Changing a minibinder against an HTH asnC-type protein

The target was an HTH asnC-type domain-containing protein.

Target sequence: MDEIDKKITLLLQEDARMTITEMTEHLHLSRPSVTERLKRLQDAGIIEKYTARISLDTVGKSIQAFLRIENLKIPCKKFEEKIYEEHRILECHRVTGESSYYLKVAVHSMKELEELIDIVIPFGTVKTSMILSSPIPYRPIIVE

Starting binder: HESDEDEDEYRRRRREVYADLVRQLLEAYREGDESAAELLREMLENGSGLDDDLREAIARALQ

Predicted complex (target, then binder):
Amino acid sequence: MDEIDKKITLLLQEDARMTITEMTEHLHLSRPSVTERLKRLQDAGIIEKYTARISLDTVGKSIQAFLRIENLKIPCKKFEEKIYEEHRILECHRVTGESSYYLKVAVHSMKELEELIDIVIPFGTVKTSMILSSPIPYRPIIVE
Amino acid sequence: HESDEDEDEYRRRRREVYADLVRQLLEAYREGDESAAELLREMLENGSGLDDDLREAIARALQ
């Protein structure tokens, strides 16, 4: 990747709906040149997809937490299958330790959080960490 | 599977999870975090995971 390709990735992470015309203005390139670079970045798998980022607070999912689960009482793949349908779990990561997972969850109330905790307690040892604030909730990836 | 020992273990682990959660929120509250106070009040009003000891601890802290 050259410096222009890196700038394209930053522009798109800030605004996935940025037009080819707008990119030409930022990059001082022709429309065909920008189009060709985008195709190569997509074909190489550097740009995985275009998406929108939704504000959890604005949609009322202001109660956020990490759940650490360890010492699973069931096989890891079985646990993963059971929680896959739970859309209030935003991220699920298997981490180092004794069959350990970190789940990022977002819900509308403490009662809803309790319901979610109760779903996972049968599977292992659970520790909850409440997210009190997110000074850096997301950050563009700098390709260097 | 259901058993008296399994249900007792479940209730014990559940109590530990909620006790730890309350402890964390009380610590944040003592440090001045208003979000923690609001969360503790919501747990006190609507919480199903709190035993009487935890409810009393929250009530005393929020006075």

All structures and outcomes here are model predictions, untested by experiment.

The first variant was V17Y+D20E+M43I. The binder's V17 lay against target I121 and V126, D20 grazed target K127 and T128, and M43 touched target M110. Per the model, binding moved downward relative to the starting design, which remained the reference. Y17 hydrogen-bonded to target T128, but neighboring binder Y18 lost its hydrogen bonds to target E114 and D118, suggesting crowding.

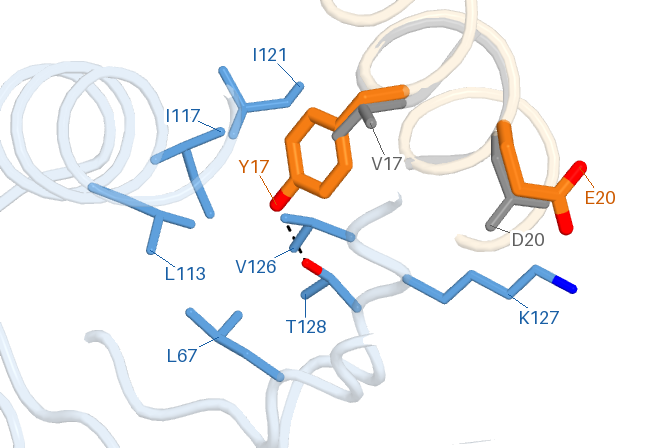
V17Y+D20E near target I121, V126 and T128, with old side chains gray, new ones orange and target residues blue. These views use one predicted model apiece and draw its polar contacts as dashes; some don't hold up in repeat predictions, and the text doesn't count them.

In R14Y+D33E+S48Q, the binder's R14 had formed a salt bridge with target D118, D33 had brushed target L132, and S48 had hydrogen-bonded to target E114. The variant showed reduced predicted binding. Y14 made only a hydrogen bond in place of the salt bridge, and Q48 held E114 only through its backbone. Either could have outweighed E33's closer contact with L132.

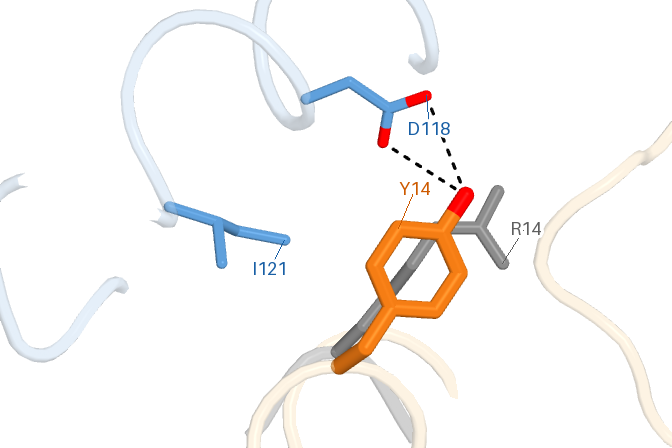
R14Y beside target D118 and I121.

Y10G+R14N replaced two binder residues resting on target I121, with Y10 also covering target P122. It was predicted to reduce affinity sharply. The model could not place the binder reliably, so there were no contacts to interpret, though removing two large side chains plausibly left this patch uncovered.

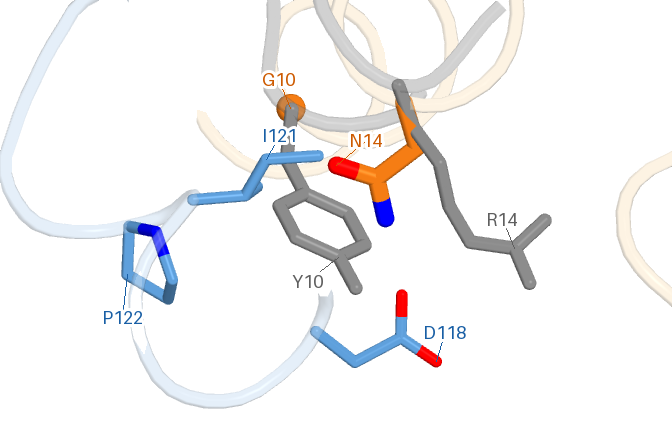
Y10G+R14N with target D118, I121 and P122.

S35K changed a serine on the binder's second helix that only skimmed target L132. The target was expected to find this variant a tighter partner, and it became the reference. K35 lay against L132 and hydrogen-bonded to the backbone of target S62. The longer side chain probably helped by reaching surface that serine covered poorly.

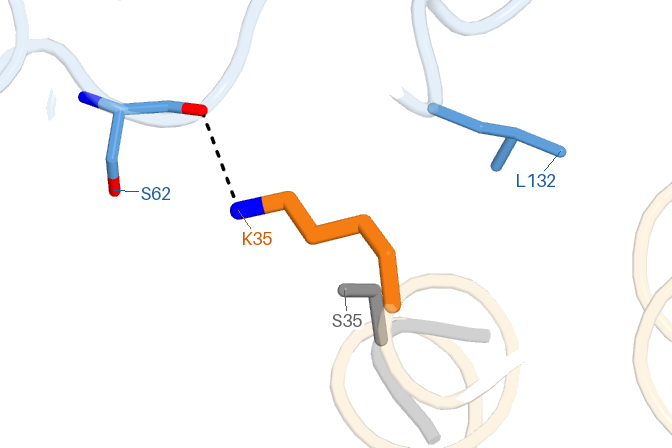
S35K near target S62 and L132.

G49A added a methyl group to a binder loop residue whose backbone bonded to target E114. This variant was about level with the reference in predicted binding and was not kept. Alanine preserved the bond and leaned on E114, while binder N46 lost contact with target K111, perhaps an even trade.

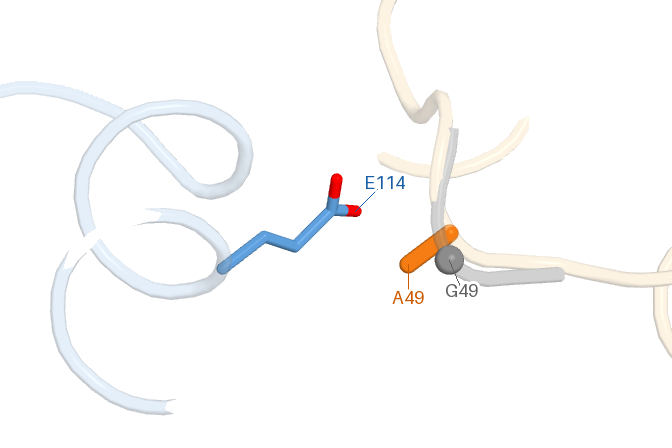
G49A beside target E114.

Next came R13K+D33N+K35L. Binder R13 bonded to the backbone of target I121, close to the like charge of target K73, while D33 and K35 touched target L132. The computed binding outcome was a wash, so the reference stood. K13 added a bond to target G124's backbone, and N33 drew away from L132. L35 kept L132 but lost the S62 bond, hinting that this bond was dispensable.

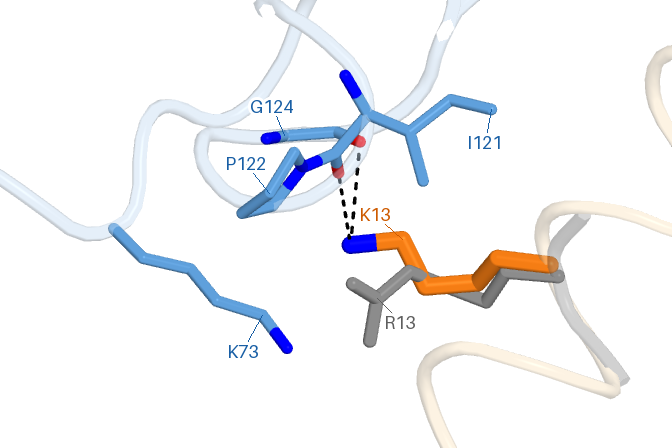
R13K near target K73, I121 and G124.

In D8R+Y10F+D33S, binder D8 had no lasting contact, Y10 rested on target I121, and D33 on target L132. Modelled binding moved upward, and all three changes entered the reference. F10 spread over target D118, I121 and P122, while R8 stayed off the interface and S33 hardly reached L132. Phenylalanine may suit this largely nonpolar patch, but its contribution was not isolated.

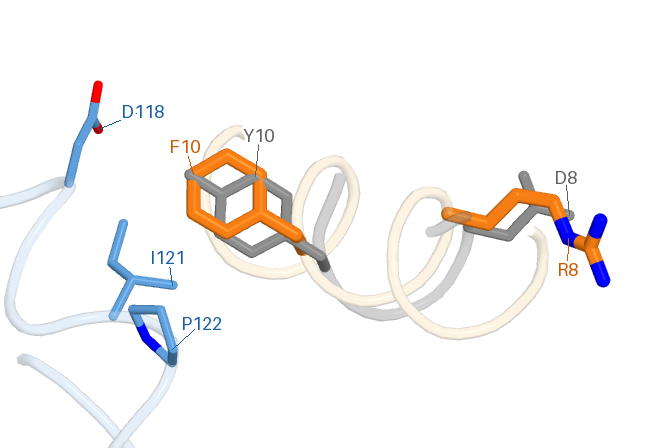
Y10F+D8R with target D118, I121 and P122.

R14N, on its own, replaced the binder arginine that paired with target D118 and lay across target I121. The variant showed greatly reduced binding in the model. Asparagine still hydrogen-bonded to D118 and touched I121, but the salt bridge was gone. A short, neutral side chain apparently could not substitute for arginine's charge and reach.

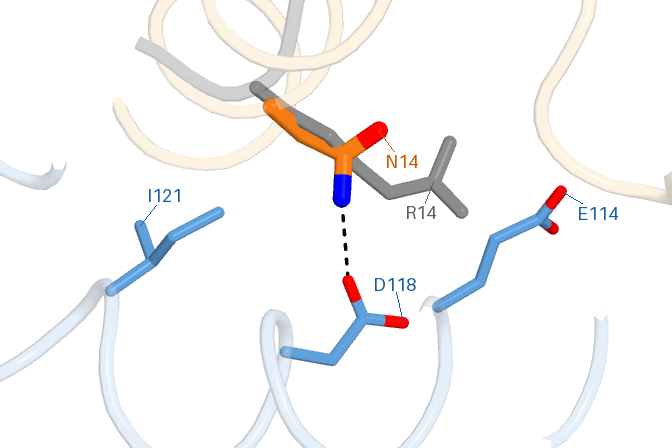
R14N near target E114, D118 and I121.

R13E+R14D reversed two binder charges, one near target K73 and the other paired with target D118. It was predicted to reduce affinity by a wide margin. E13 lost the backbone bond to target I121, D14 put a negative charge beside D118, and binder F10 lost its D118 contact. Repulsion in place of a salt bridge was a likely contributor.

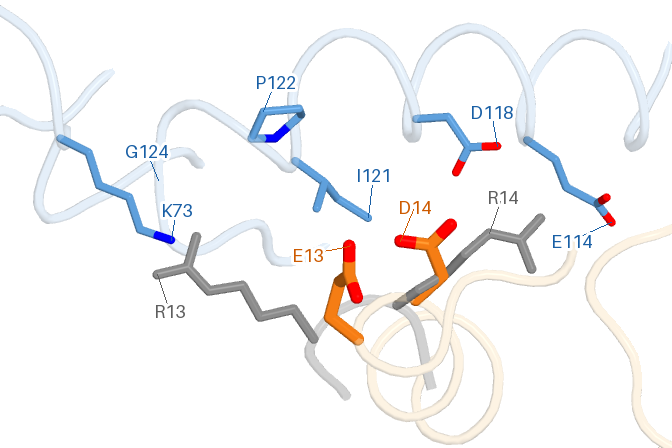
R13E+R14D among target K73, D118 and I121.

K35E+E42D altered the binder lysine contacting target S62 and L132, and a glutamate against target S109 and M110. By prediction, the target found this an essentially unchanged partner, and the reference stayed. The S62 bond and S109 contact disappeared, but E35 still covered L132 and D42 still bonded to M110's backbone. Those surviving contacts may be the ones that matter.

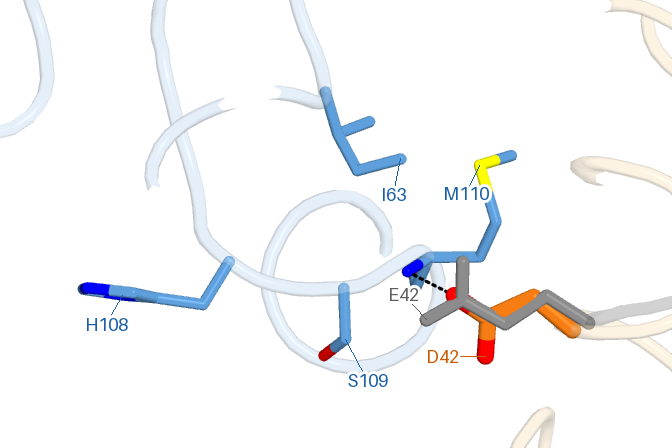
E42D beside target S109 and M110.

L21A+E42N changed that same glutamate along with binder L21, which sat on target T128 and M130. The variant was a weaker predicted binder than the reference. N42 retained the glutamate's contacts, whereas A21 scarcely reached T128 and left M130. Lost leucine packing seemed the likelier cause.

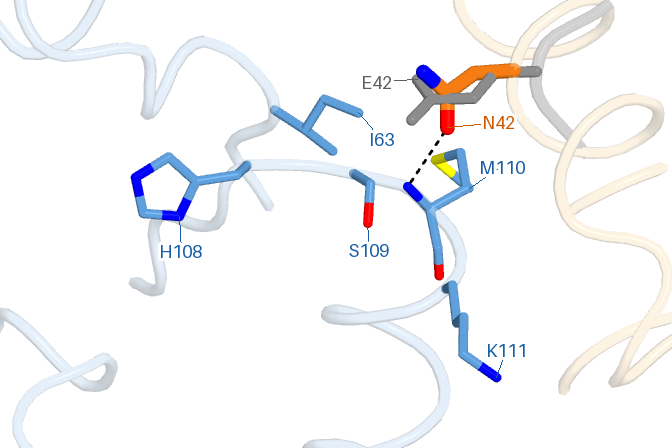
E42N near target S109, M110 and K111.

L25F+L39I replaced two binder leucines on target M130, with L39 also touching target M110. The predicted binding outcome was a large loss. F25 stayed on M130, I39 exchanged M130 for target I63, and binder V17 shifted from target I121 to I117. The new shapes may have disturbed how the helices sat, though the contacts did not clearly explain so large a drop.

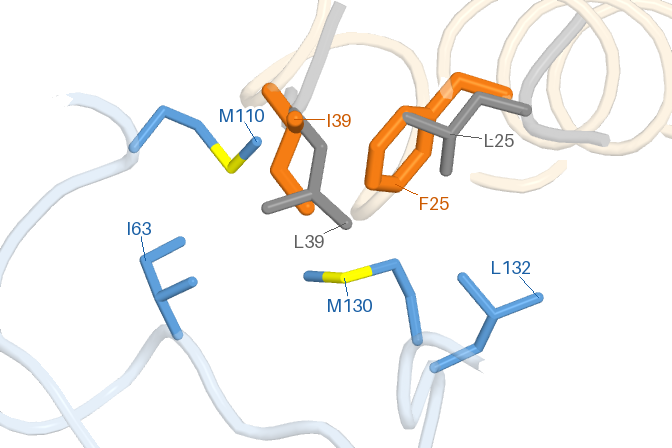
L25F+L39I around target I63, M110 and M130.

R13K+L39A changed the binder arginine near target K73 and I121, and the leucine on target M110 and M130. Per the model, binding rose, making this the new reference. K13 bonded to the backbones of target I121 and G124 without the close approach to K73. A39 kept both methionines, and binder K35 gained M130 as L21 lost it. Since R13K had earlier appeared in a tie, the smaller residue at 39 may have helped, but neither change was tried alone.

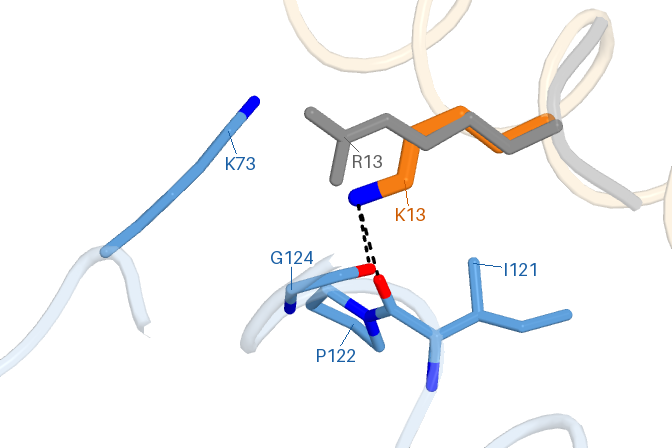
R13K with target K73, I121, P122 and G124.

In F10M+R14F+L21I, binder F10 had covered target D118, I121 and P122, R14 had paired with D118, and L21 had rested on target T128. The variant showed far poorer predicted binding. M10 kept I121 and P122, I21 reached target M130, and F14 lay against target E114, I117 and D118 with no salt bridge. A nonpolar ring between two acidic residues was probably a poor exchange for arginine.

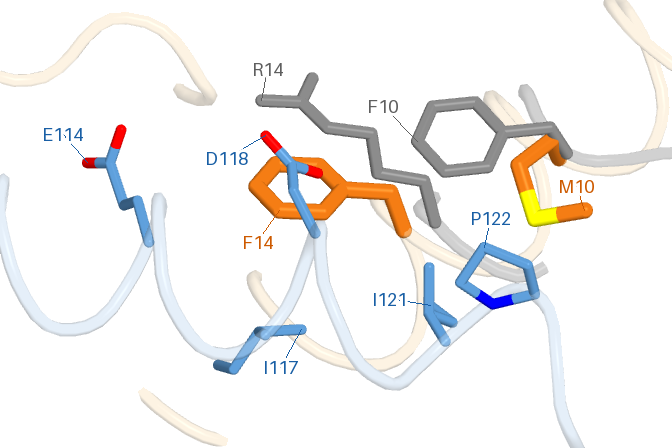
R14F+F10M near target E114, D118 and I121.

K13Q+A39H replaced the binder lysine bonded to the target's backbone and the alanine against target M110 and M130. Compared with the reference, it was predicted to reduce affinity steeply. Q13 traded the bonds to target I121 and G124 for one to target V126, H39 added target I63, and binder S48 lost its backbone bond to target E114. Altered bonding at 13, bulk at 39, or both could be responsible.

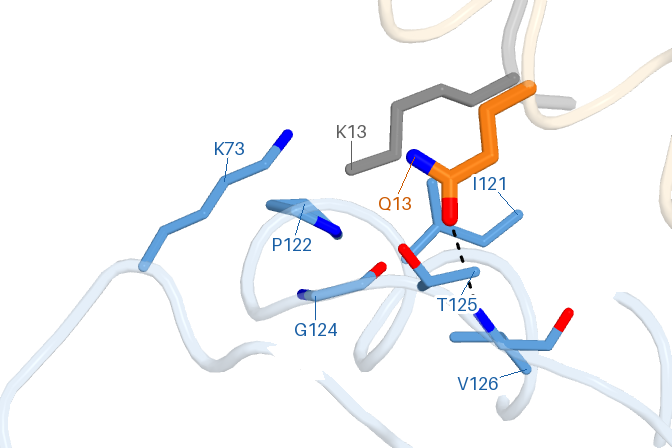
K13Q near target I121, G124 and V126.

L25Y put an aromatic ring in place of a binder leucine touching target M130. The target was expected to find this a looser partner, so the reference stood. Y25 reached target M110, M130 and L132, but binder V17 slipped off target I121 and binder L21 off target T128. As with phenylalanine at this position, the ring may have nudged the first helix out of place.

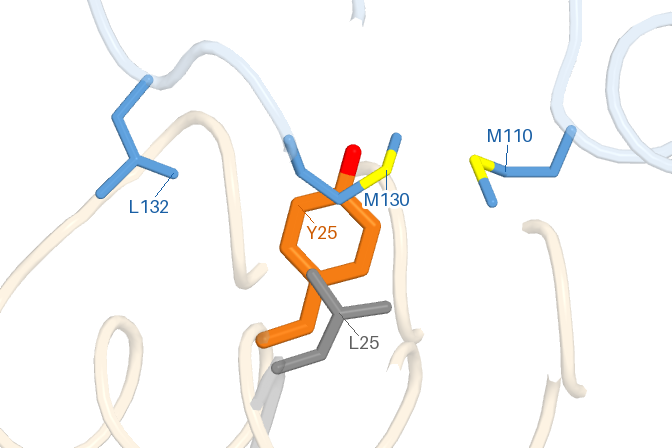
L25Y among target M110, M130 and L132.

The best design carried D8R+Y10F+R13K+D33S+S35K+L39A and was predicted to bind far better than the starting binder, with a confidently modelled interface.

Final binder: HESDEDEREFRRKRREVYADLVRQLLEAYREGSEKAAEALREMLENGSGLDDDLREAIARALQ

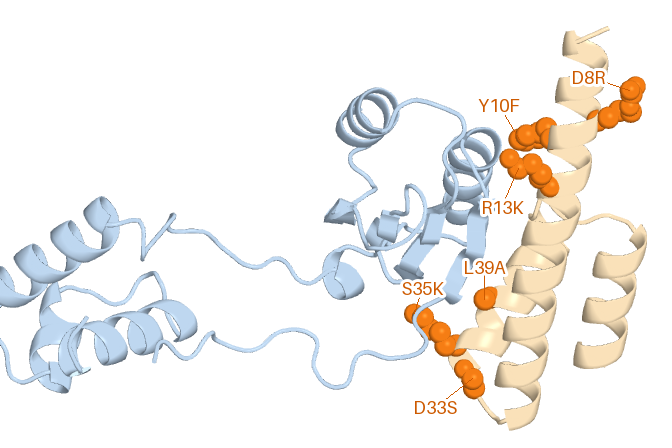
The final complex, with the target pale blue, the binder pale orange and side chains that differ from the start as orange spheres.

The predictions most clearly favored arginine at binder position 14, paired with target D118. Every variant with a neutral or acidic residue there fared worse. Around target I121, they favored phenylalanine at binder position 10, lysine at 13 to bond with the target's backbone, and a compact valine at 17, with binder Y18 free to bond to target E114 and D118.

Along target T128, M130 and M110, the predictions favored leucines at binder positions 21 and 25 and a small residue at 39. Binder position 35 appeared to need enough length to cover target L132, whatever its charge, and 42 a polar group for the backbone of target M110. Aromatic rings at 17 or 25, alanine at 21, and isoleucine or histidine at 39 looked worth avoiding, although among these only L25Y was tried alone.